Side-chain choices for a nanobody against a bacterial phosphatase

The target, a serine/threonine protein phosphatase from Gammaproteobacteria (possibly one domain of it): MGVRLRAASVRGPAHTEAGMPNQDAVLIRQGRWGWLAAVSDGMGSRPRADIGARTLCKAAFDSVRELHFDCTDRAWVETLECNWLARLGMLRIAAKDAVATCLLAWGLPDSRFRLAQLGDGLILGHPAPAHGLLSRDGGSFGNLTRGLGLSWRLEDWRFDSGQLLAPGDALVLMTDGISDDLGSTDGLVSMLARELRNRGARSARAALTRDLTDWPTAHHSDDKTVAIIYRV

The starting binder, a 120-residue nanobody: EVQLLESGGGLVQPGGSLRLSCAASGFDSIISFMSWVRQAPGKGPEWVSAILNDGYTTDYADSVKGRFTISRDNSKNTLYLQMNSLRAEDTAVYYCAKPDSTETGEFDYRGQGTLVTVSS

Predicted structure:
Amino acid sequence: MGVRLRAASVRGPAHTEAGMPNQDAVLIRQGRWGWLAAVSDGMGSRPRADIGARTLCKAAFDSVRELHFDCTDRAWVETLECNWLARLGMLRIAAKDAVATCLLAWGLPDSRFRLAQLGDGLILGHPAPAHGLLSRDGGSFGNLTRGLGLSWRLEDWRFDSGQLLAPGDALVLMTDGISDDLGSTDGLVSMLARELRNRGARSARAALTRDLTDWPTAHHSDDKTVAIIYRV
Amino acid sequence: EVQLLESGGGLVQPGGSLRLSCAASGFDSIISFMSWVRQAPGKGPEWVSAILNDGYTTDYADSVKGRFTISRDNSKNTLYLQMNSLRAEDTAVYYCAKPDSTETGEFDYRGQGTLVTVSS
């Protein structure tokens, strides 16, 4: 028994109409070391937002491969920023031009996980005994730094941890293009885990991509990104 | 093949109630919205309500908020609209609708509709 990771990311109608790229990014990775899901939403006012988001996800993977799982929260996110800035530097991109949000789930093969969030978006869990799972209501960022590439303090980040103990336990990371439409988060995570349990990776990616493309609310023109980690 | 079948319409007096149903089949979705749309005689379609397949994420047009309740039974693939405190302006053909992944931004899947008439 282990965890499976699934993800999808689609360009929203506003960016499609403008001929602009998807400014969200997602990365899922798994191996003997554990697993990572990283979701990032590029700040649309910045000229290199799309590259900032993609590079942030790659830097998140670099970071969990360099660190021990039991490192401090500060060491984790400072290493992430260092790796992100190094990658941007090789591309000759200033960090302020590439500002992006950060949603991370990092786990071990034995079910333990850690969460980190900077900026908008939503992380949900079910029914893990994780303390303080991030939610839309608990994730208000009105007075907090909105992403990497801006000056931040550790209290701008949200951190949590827990375990995926039983089949059907799951985590969901989503950008605000999805989370802003949710009226209630009750049942969402368990529904996703249930719908995914009988699907192969290719089928899951195709269906999720279709579902996000067909998102029906007119005021949700933004890019949409989801990552799901579920215990089997 | 996607199929949608609405039922439950009829004639009702102002202030009355009706419950509409929509039997749905043929969808291959993980994250599934379904909607009610209505069309009054001589007018364009008007979105009424939507629900996600979590059963909890709902939204309503301002004109029906507080009077209509959308719900969904995923075991039966059935969508419901409970309509209370009905008014003459609620008279319309009601459709359930689902987005099609092959056509961007439109409700291409809808049934034949069910007529609701609110009249003395």

The site consists of two helical stretches of the target and their adjoining loops. Its hydrophobic residues include Leu188, Leu192, Leu208 and Trp215, and its charged residues include Arg199, Arg210, Asp211 and Asp214. The nanobody meets it with all three binding loops, CDR1, CDR2 and CDR3. Numbering runs sequentially along each chain and follows no antibody scheme.

Every structure and binding outcome here comes from computation rather than experiment. Each variant is made from, and compared with, the working design, meaning the best one so far.

What happens when the binder takes Tyr56→Ser in CDR2 together with Asp100→Lys, Ser101→Arg and Glu103→Asp in CDR3?

Result: Predicted binding is much stronger, and this variant becomes the working design. Binder position 56 trades contact with target Asp186 and Gly187 for a hydrogen bond to the Ser184 backbone. Position 101 gives up a backbone hydrogen bond to target Asp214 and instead bonds to and rests against His220. Lys100 only grazes the target, and position 103 has no steady contact before or after. No single substitution can take the credit from this comparison.

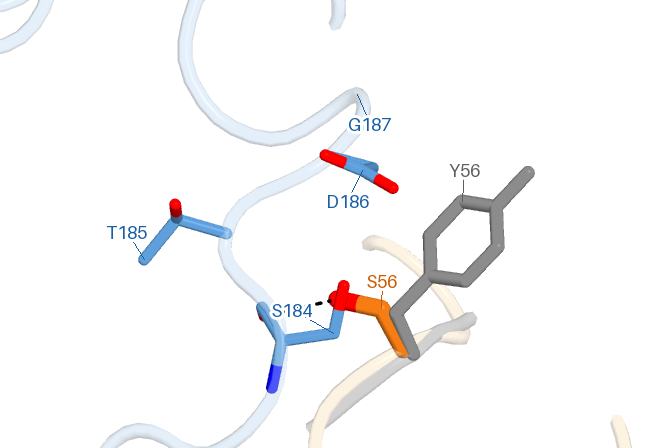
Tyr56→Ser near target Ser184, Asp186 and Gly187, with the old side chain gray, the new one orange and target residues blue. Here and below, any dashes link polar atoms that lie close in one sampled model; a bond that most other predictions lack is treated as absent in the text.

How does Asp28→Pro in CDR1 fare?

Result: The variant comes out far behind in the prediction and cannot be placed reliably on the target. Binder Asp28 forms salt bridges with target Arg199 and Arg210, plus a backbone hydrogen bond to Arg210. Proline removes the charge and constrains the backbone, either of which could account for the loss.

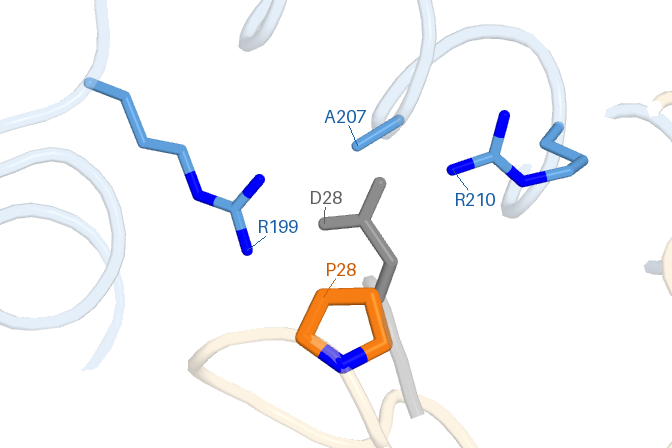
Asp28→Pro laid onto the earlier pose, beside target Arg199, Ala207 and Arg210.

What does Ser56→Tyr, a return to the starting residue, do in CDR2?

Result: The variant is predicted to bind better and becomes the working design. Serine's hydrogen bond goes, but the tyrosine ring lies across target Ser184, Asp186 and Gly187. Elsewhere, binder Ser29 regains a hydrogen bond to target Asp211, while binder Arg101 loses its bond to His220. Covering this loop seems worth more than serine's bond, so the earlier gain probably came from the CDR3 substitutions.

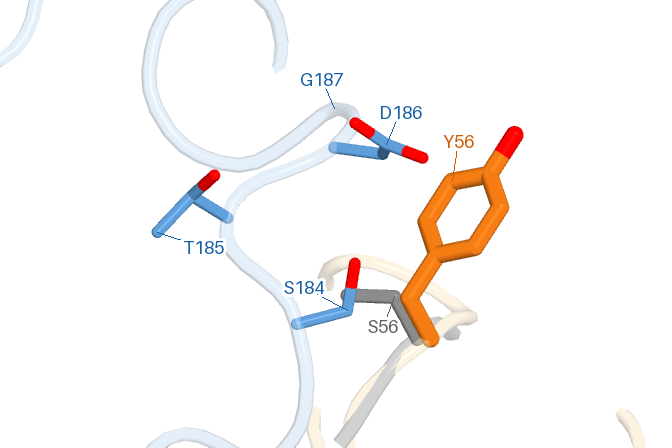
Ser56→Tyr beside target Ser184, Asp186 and Gly187.

What is the effect of Leu52→Thr in CDR2?

Result: Predicted binding is much weaker, with no dependable model of the complex. Binder Leu52 only brushes target Leu182 and Leu188, so its contacts do not explain so large a drop. It may help shape the binder's own loops.

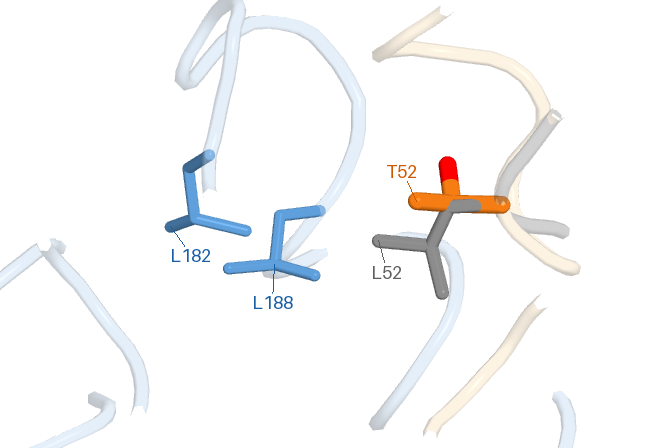
Leu52→Thr laid onto the earlier pose, near target Leu182 and Leu188.

What if Ile30→Phe and Phe33→Gln in CDR1 are combined with Asn53→His and Asp54→Leu in CDR2?

Result: This variant is expected to be a far weaker binder, and its placement is uncertain. In the working design, Ile30 nestles among target residues including Leu196, Ala207 and Leu208, while Phe33 covers Trp215, Pro216 and Thr217. Binder Asn53 and Asp54 touch target Met191 and Leu188, respectively. Crowding and lost aromatic packing are plausible causes, but the effects cannot be separated.

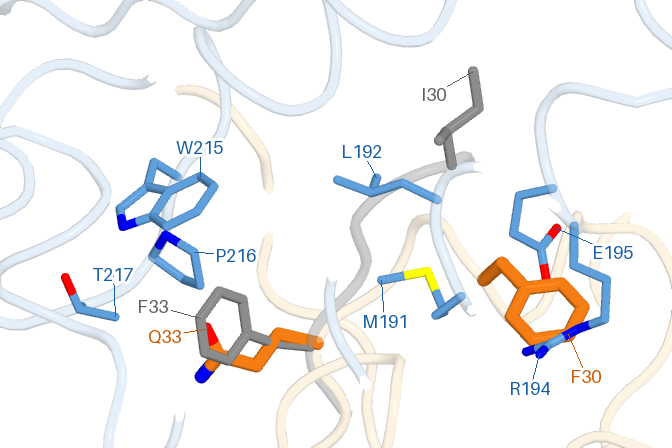
Ile30→Phe and Phe33→Gln laid onto the earlier pose, with target Met191, Glu195, Trp215 and Pro216.

How does Arg101→Lys in CDR3 compare?

Result: It is predicted to bind much worse. In the working design, Arg101 lightly touches target Pro216, Thr217, Ala218 and His220, whereas lysine grazes Thr213 and Asp214. Positive charge alone is apparently insufficient. Arginine's longer reach and flat tip may suit this loop, though such faint contacts leave the cause unclear.

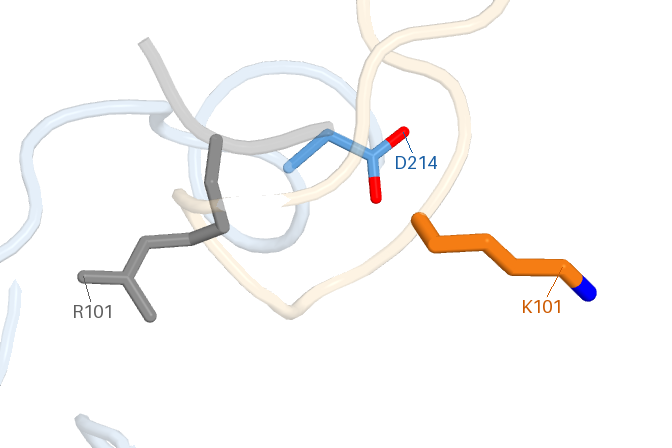
Arg101→Lys near target Asp214, with the old binder laid onto the new pose.

What follows from Lys100→Asp in CDR3?

Result: The substitution is predicted to destabilize the complex greatly. Lysine skims target Pro216, and aspartate skims Asp214. Binder Asp108 also now lies close to target Asp214, and binder Phe33 and Tyr56 lose some packing. Repulsion among the neighboring acidic groups is a reasonable inference.

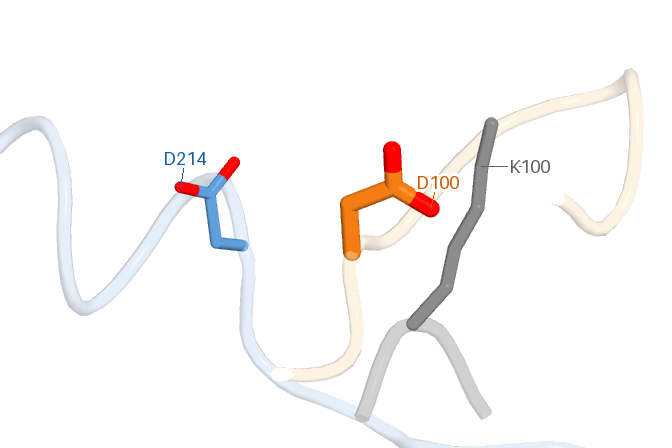
Lys100→Asp beside target Asp214.

How do Leu52→Phe, Asp54→Asn and Tyr56→Arg in CDR2 fare alongside Asp103→Ala in CDR3?

Result: The combination falls far behind in the prediction and yields no trustworthy bound structure. The original CDR2 residues lie along the target stretch from Leu182 to Leu188, and binder Asp103 touches target Ala218 in the working design. Changing both shape and charge may spoil the CDR2 fit, but no one substitution can be blamed.

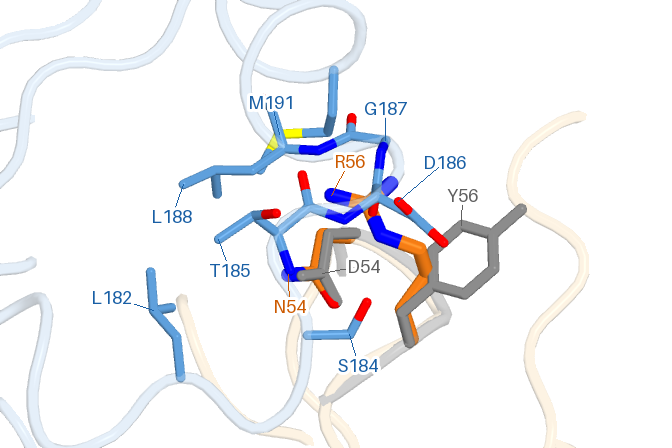
Tyr56→Arg and Asp54→Asn laid onto the earlier pose, near target Ser184, Asp186, Gly187 and Leu188.

What does Asp54→His do in CDR2?

Result: Predicted binding is much weaker. Histidine keeps aspartate's contact with target Leu188, reaches Met191 and hydrogen-bonds to the Ser184 backbone. However, binder Ile31 loses packing against target Asp211, binder Tyr56 leaves Gly187, and binder Asp108 sits near the like-charged Asp214. The local gains may come at the expense of the wider fit.

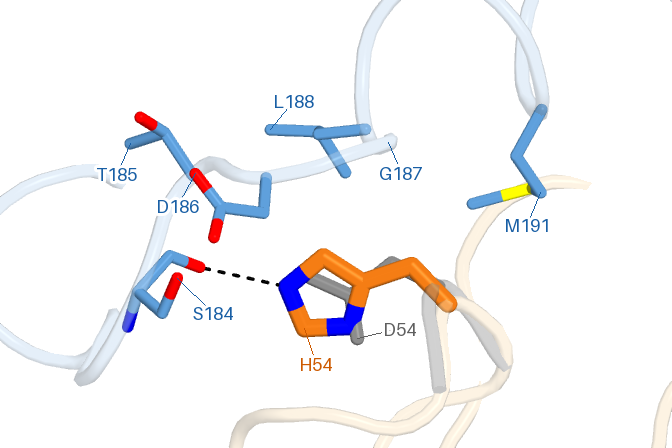
Asp54→His beside target Ser184, Leu188 and Met191.

What about Asp54→Trp at the same position?

Result: The variant is predicted to bind far worse, and no reliable arrangement emerges. The space that aspartate occupies against target Leu188 is probably too tight for an indole ring, although the missing negative charge could also matter.

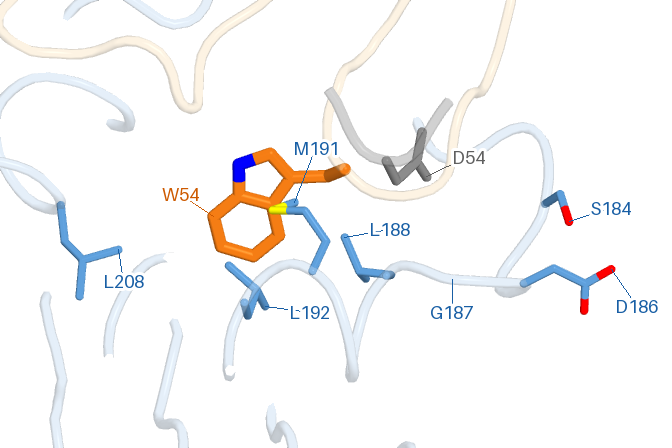
Asp54→Trp laid onto the earlier pose, among target Leu188, Met191 and Leu192.

How does the complex respond to Thr57→Ile in CDR2?

Result: The substitution is predicted to destabilize it severely. Threonine rests on target Leu182 and hydrogen-bonds to the Gly183 backbone. Isoleucine touches Asp181, Leu182 and Trp215 but has no hydroxyl for that bond, and neighboring binder Tyr56 rearranges its contacts. The hydroxyl probably helps align CDR2 with the target loop.

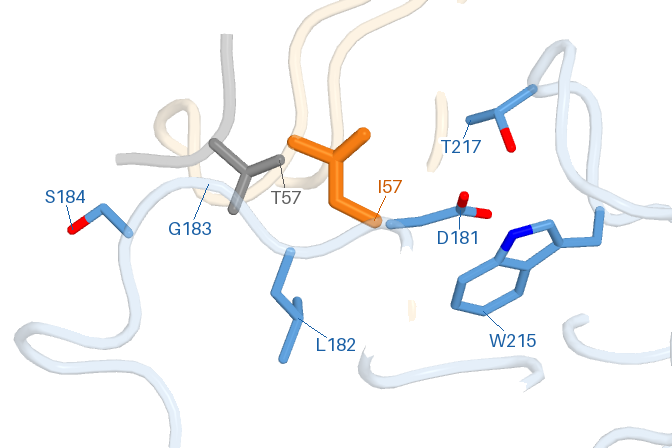
Thr57→Ile beside target Asp181, Leu182, Gly183 and Trp215.

What is the effect of Lys100→Val in CDR3?

Result: Predicted binding is essentially unchanged, and the working design keeps lysine. Both residues only graze target Pro216. Positive charge therefore seems dispensable here, suggesting that aspartate's penalty comes from introducing an acid near target Asp214.

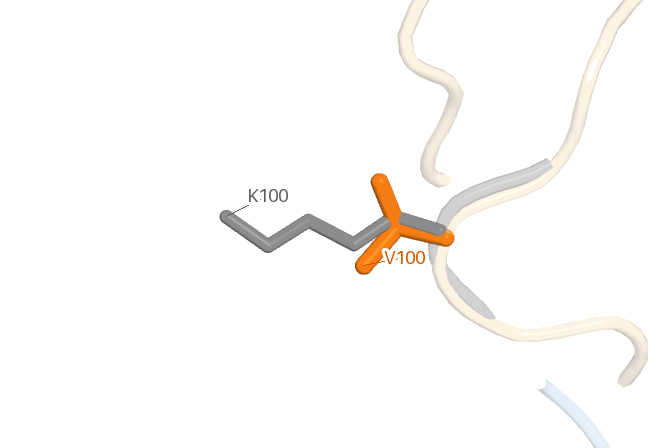
Lys100→Val, with no target residue near enough to be drawn.

How does Phe33→Val in CDR1 fare?

Result: The variant is expected to be a much weaker binder and has no convincing position on the target. Phenylalanine spreads over target Trp215, Pro216 and Thr217. Valine is also hydrophobic, but is probably too short to replace a flat ring against tryptophan and proline.

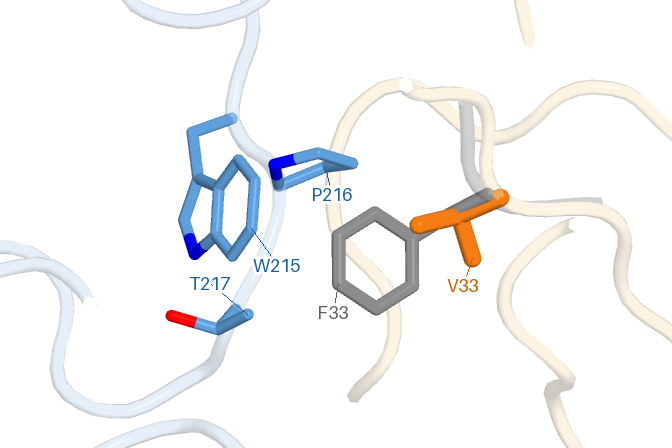
Phe33→Val with target Trp215, Pro216 and Thr217.

What happens with Ile31→Phe in CDR1?

Result: The variant comes out ahead in the prediction and becomes the working design. Phenylalanine keeps isoleucine's contacts with target Leu192, Leu208, Asp211 and Trp215, including the backbone hydrogen bond to Asp211. It also reaches Leu212 and Val226, which suggests a hydrophobic pocket deeper than isoleucine can fill.

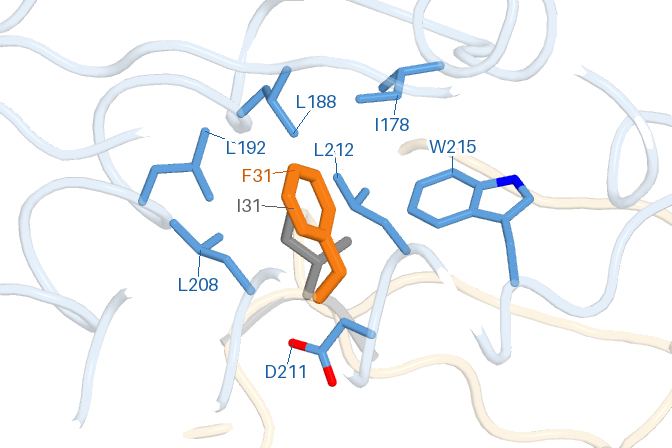
Ile31→Phe among target Leu192, Leu208, Leu212 and Trp215.

What if Ser29→Tyr and Phe33→Leu in CDR1 accompany Asn53→Ser and Tyr56→His in CDR2?

Result: Predicted binding is far weaker, and the complex cannot be modelled with confidence. Binder Ser29 makes only glancing contacts in the working design, but Phe33, Asn53 and Tyr56 lie against the target around Trp215, Met191 and Asp186, respectively. Shrinking these side chains may strip away packing, though their individual effects are unresolved.

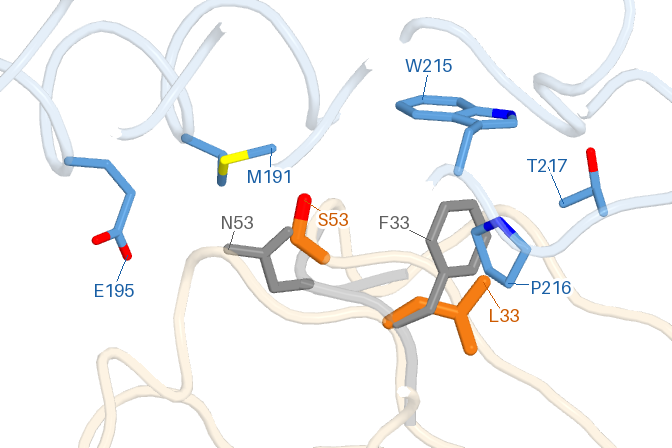
Phe33→Leu and Asn53→Ser laid onto the earlier pose, near target Met191, Trp215 and Pro216.

How do Phe31→Ile in CDR1, Asp54→Ser and Tyr56→Ser in CDR2, and Gly105→Leu in CDR3 act together?

Result: The variant is predicted to bind much worse. Binder position 31 loses target Leu208, Leu212 and Val226, and position 56 exchanges Asp186 and Gly187 for a hydrogen bond to the Ser184 backbone. Ser54 adds contact with target Met191, while position 105 makes no steady contact either way. Undoing two individually favored aromatic residues probably contributes to the loss.

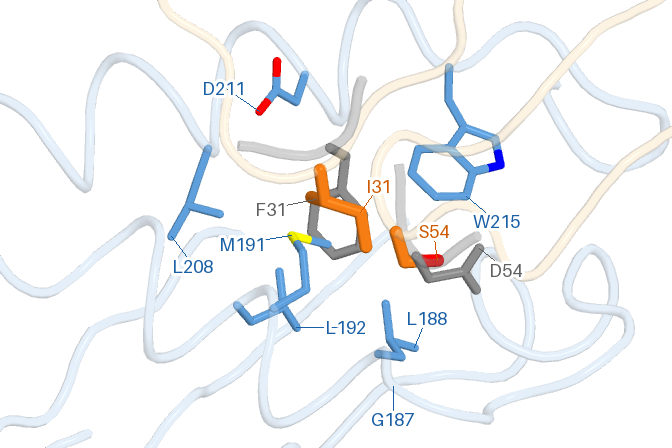
Phe31→Ile and Asp54→Ser with target Leu188, Met191, Leu208 and Trp215.

The best design overall carries Ile31→Phe, Asp100→Lys, Ser101→Arg and Glu103→Asp, and is predicted to bind much better than the start. Its sequence is: EVQLLESGGGLVQPGGSLRLSCAASGFDSIFSFMSWVRQAPGKGPEWVSAILNDGYTTDYADSVKGRFTISRDNSKNTLYLQMNSLRAEDTAVYYCAKPKRTDTGEFDYRGQGTLVTVSS

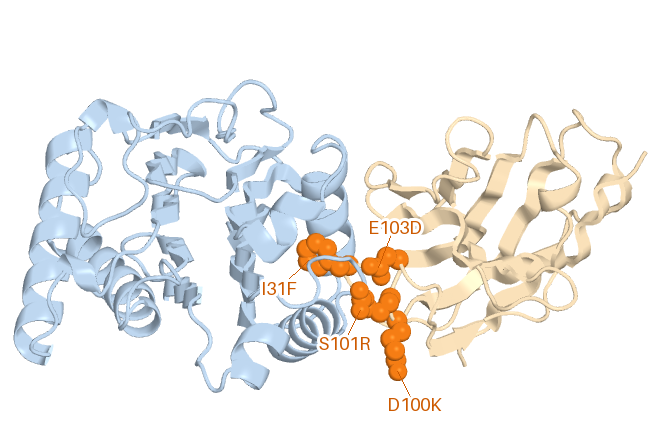
The whole final complex, with the target pale blue, the binder pale orange and side chains that differ from the start as orange spheres.

Against this target, the predictions favor a CDR1 that combines hydrophobic packing with complementary charge. Binder Phe31 fills the pocket reaching target Leu212 and Val226, Ile30 lies against the helices, and Phe33 sets a ring against target Trp215 and Pro216. Binder Asp28 pairs with target Arg199 and Arg210. Proline at 28 and valine at 33 are strongly disfavored.

In CDR2, the predictions favor tyrosine over serine at 56, threonine's hydroxyl at 57, leucine over threonine at 52, and compact aspartate over histidine or tryptophan at 54. In CDR3, they favor arginine over lysine at 101, near target His220, and accept lysine or valine at 100 while disfavoring aspartate there, close to target Asp214. Added contacts appear to help predicted binding when they preserve the surrounding fit.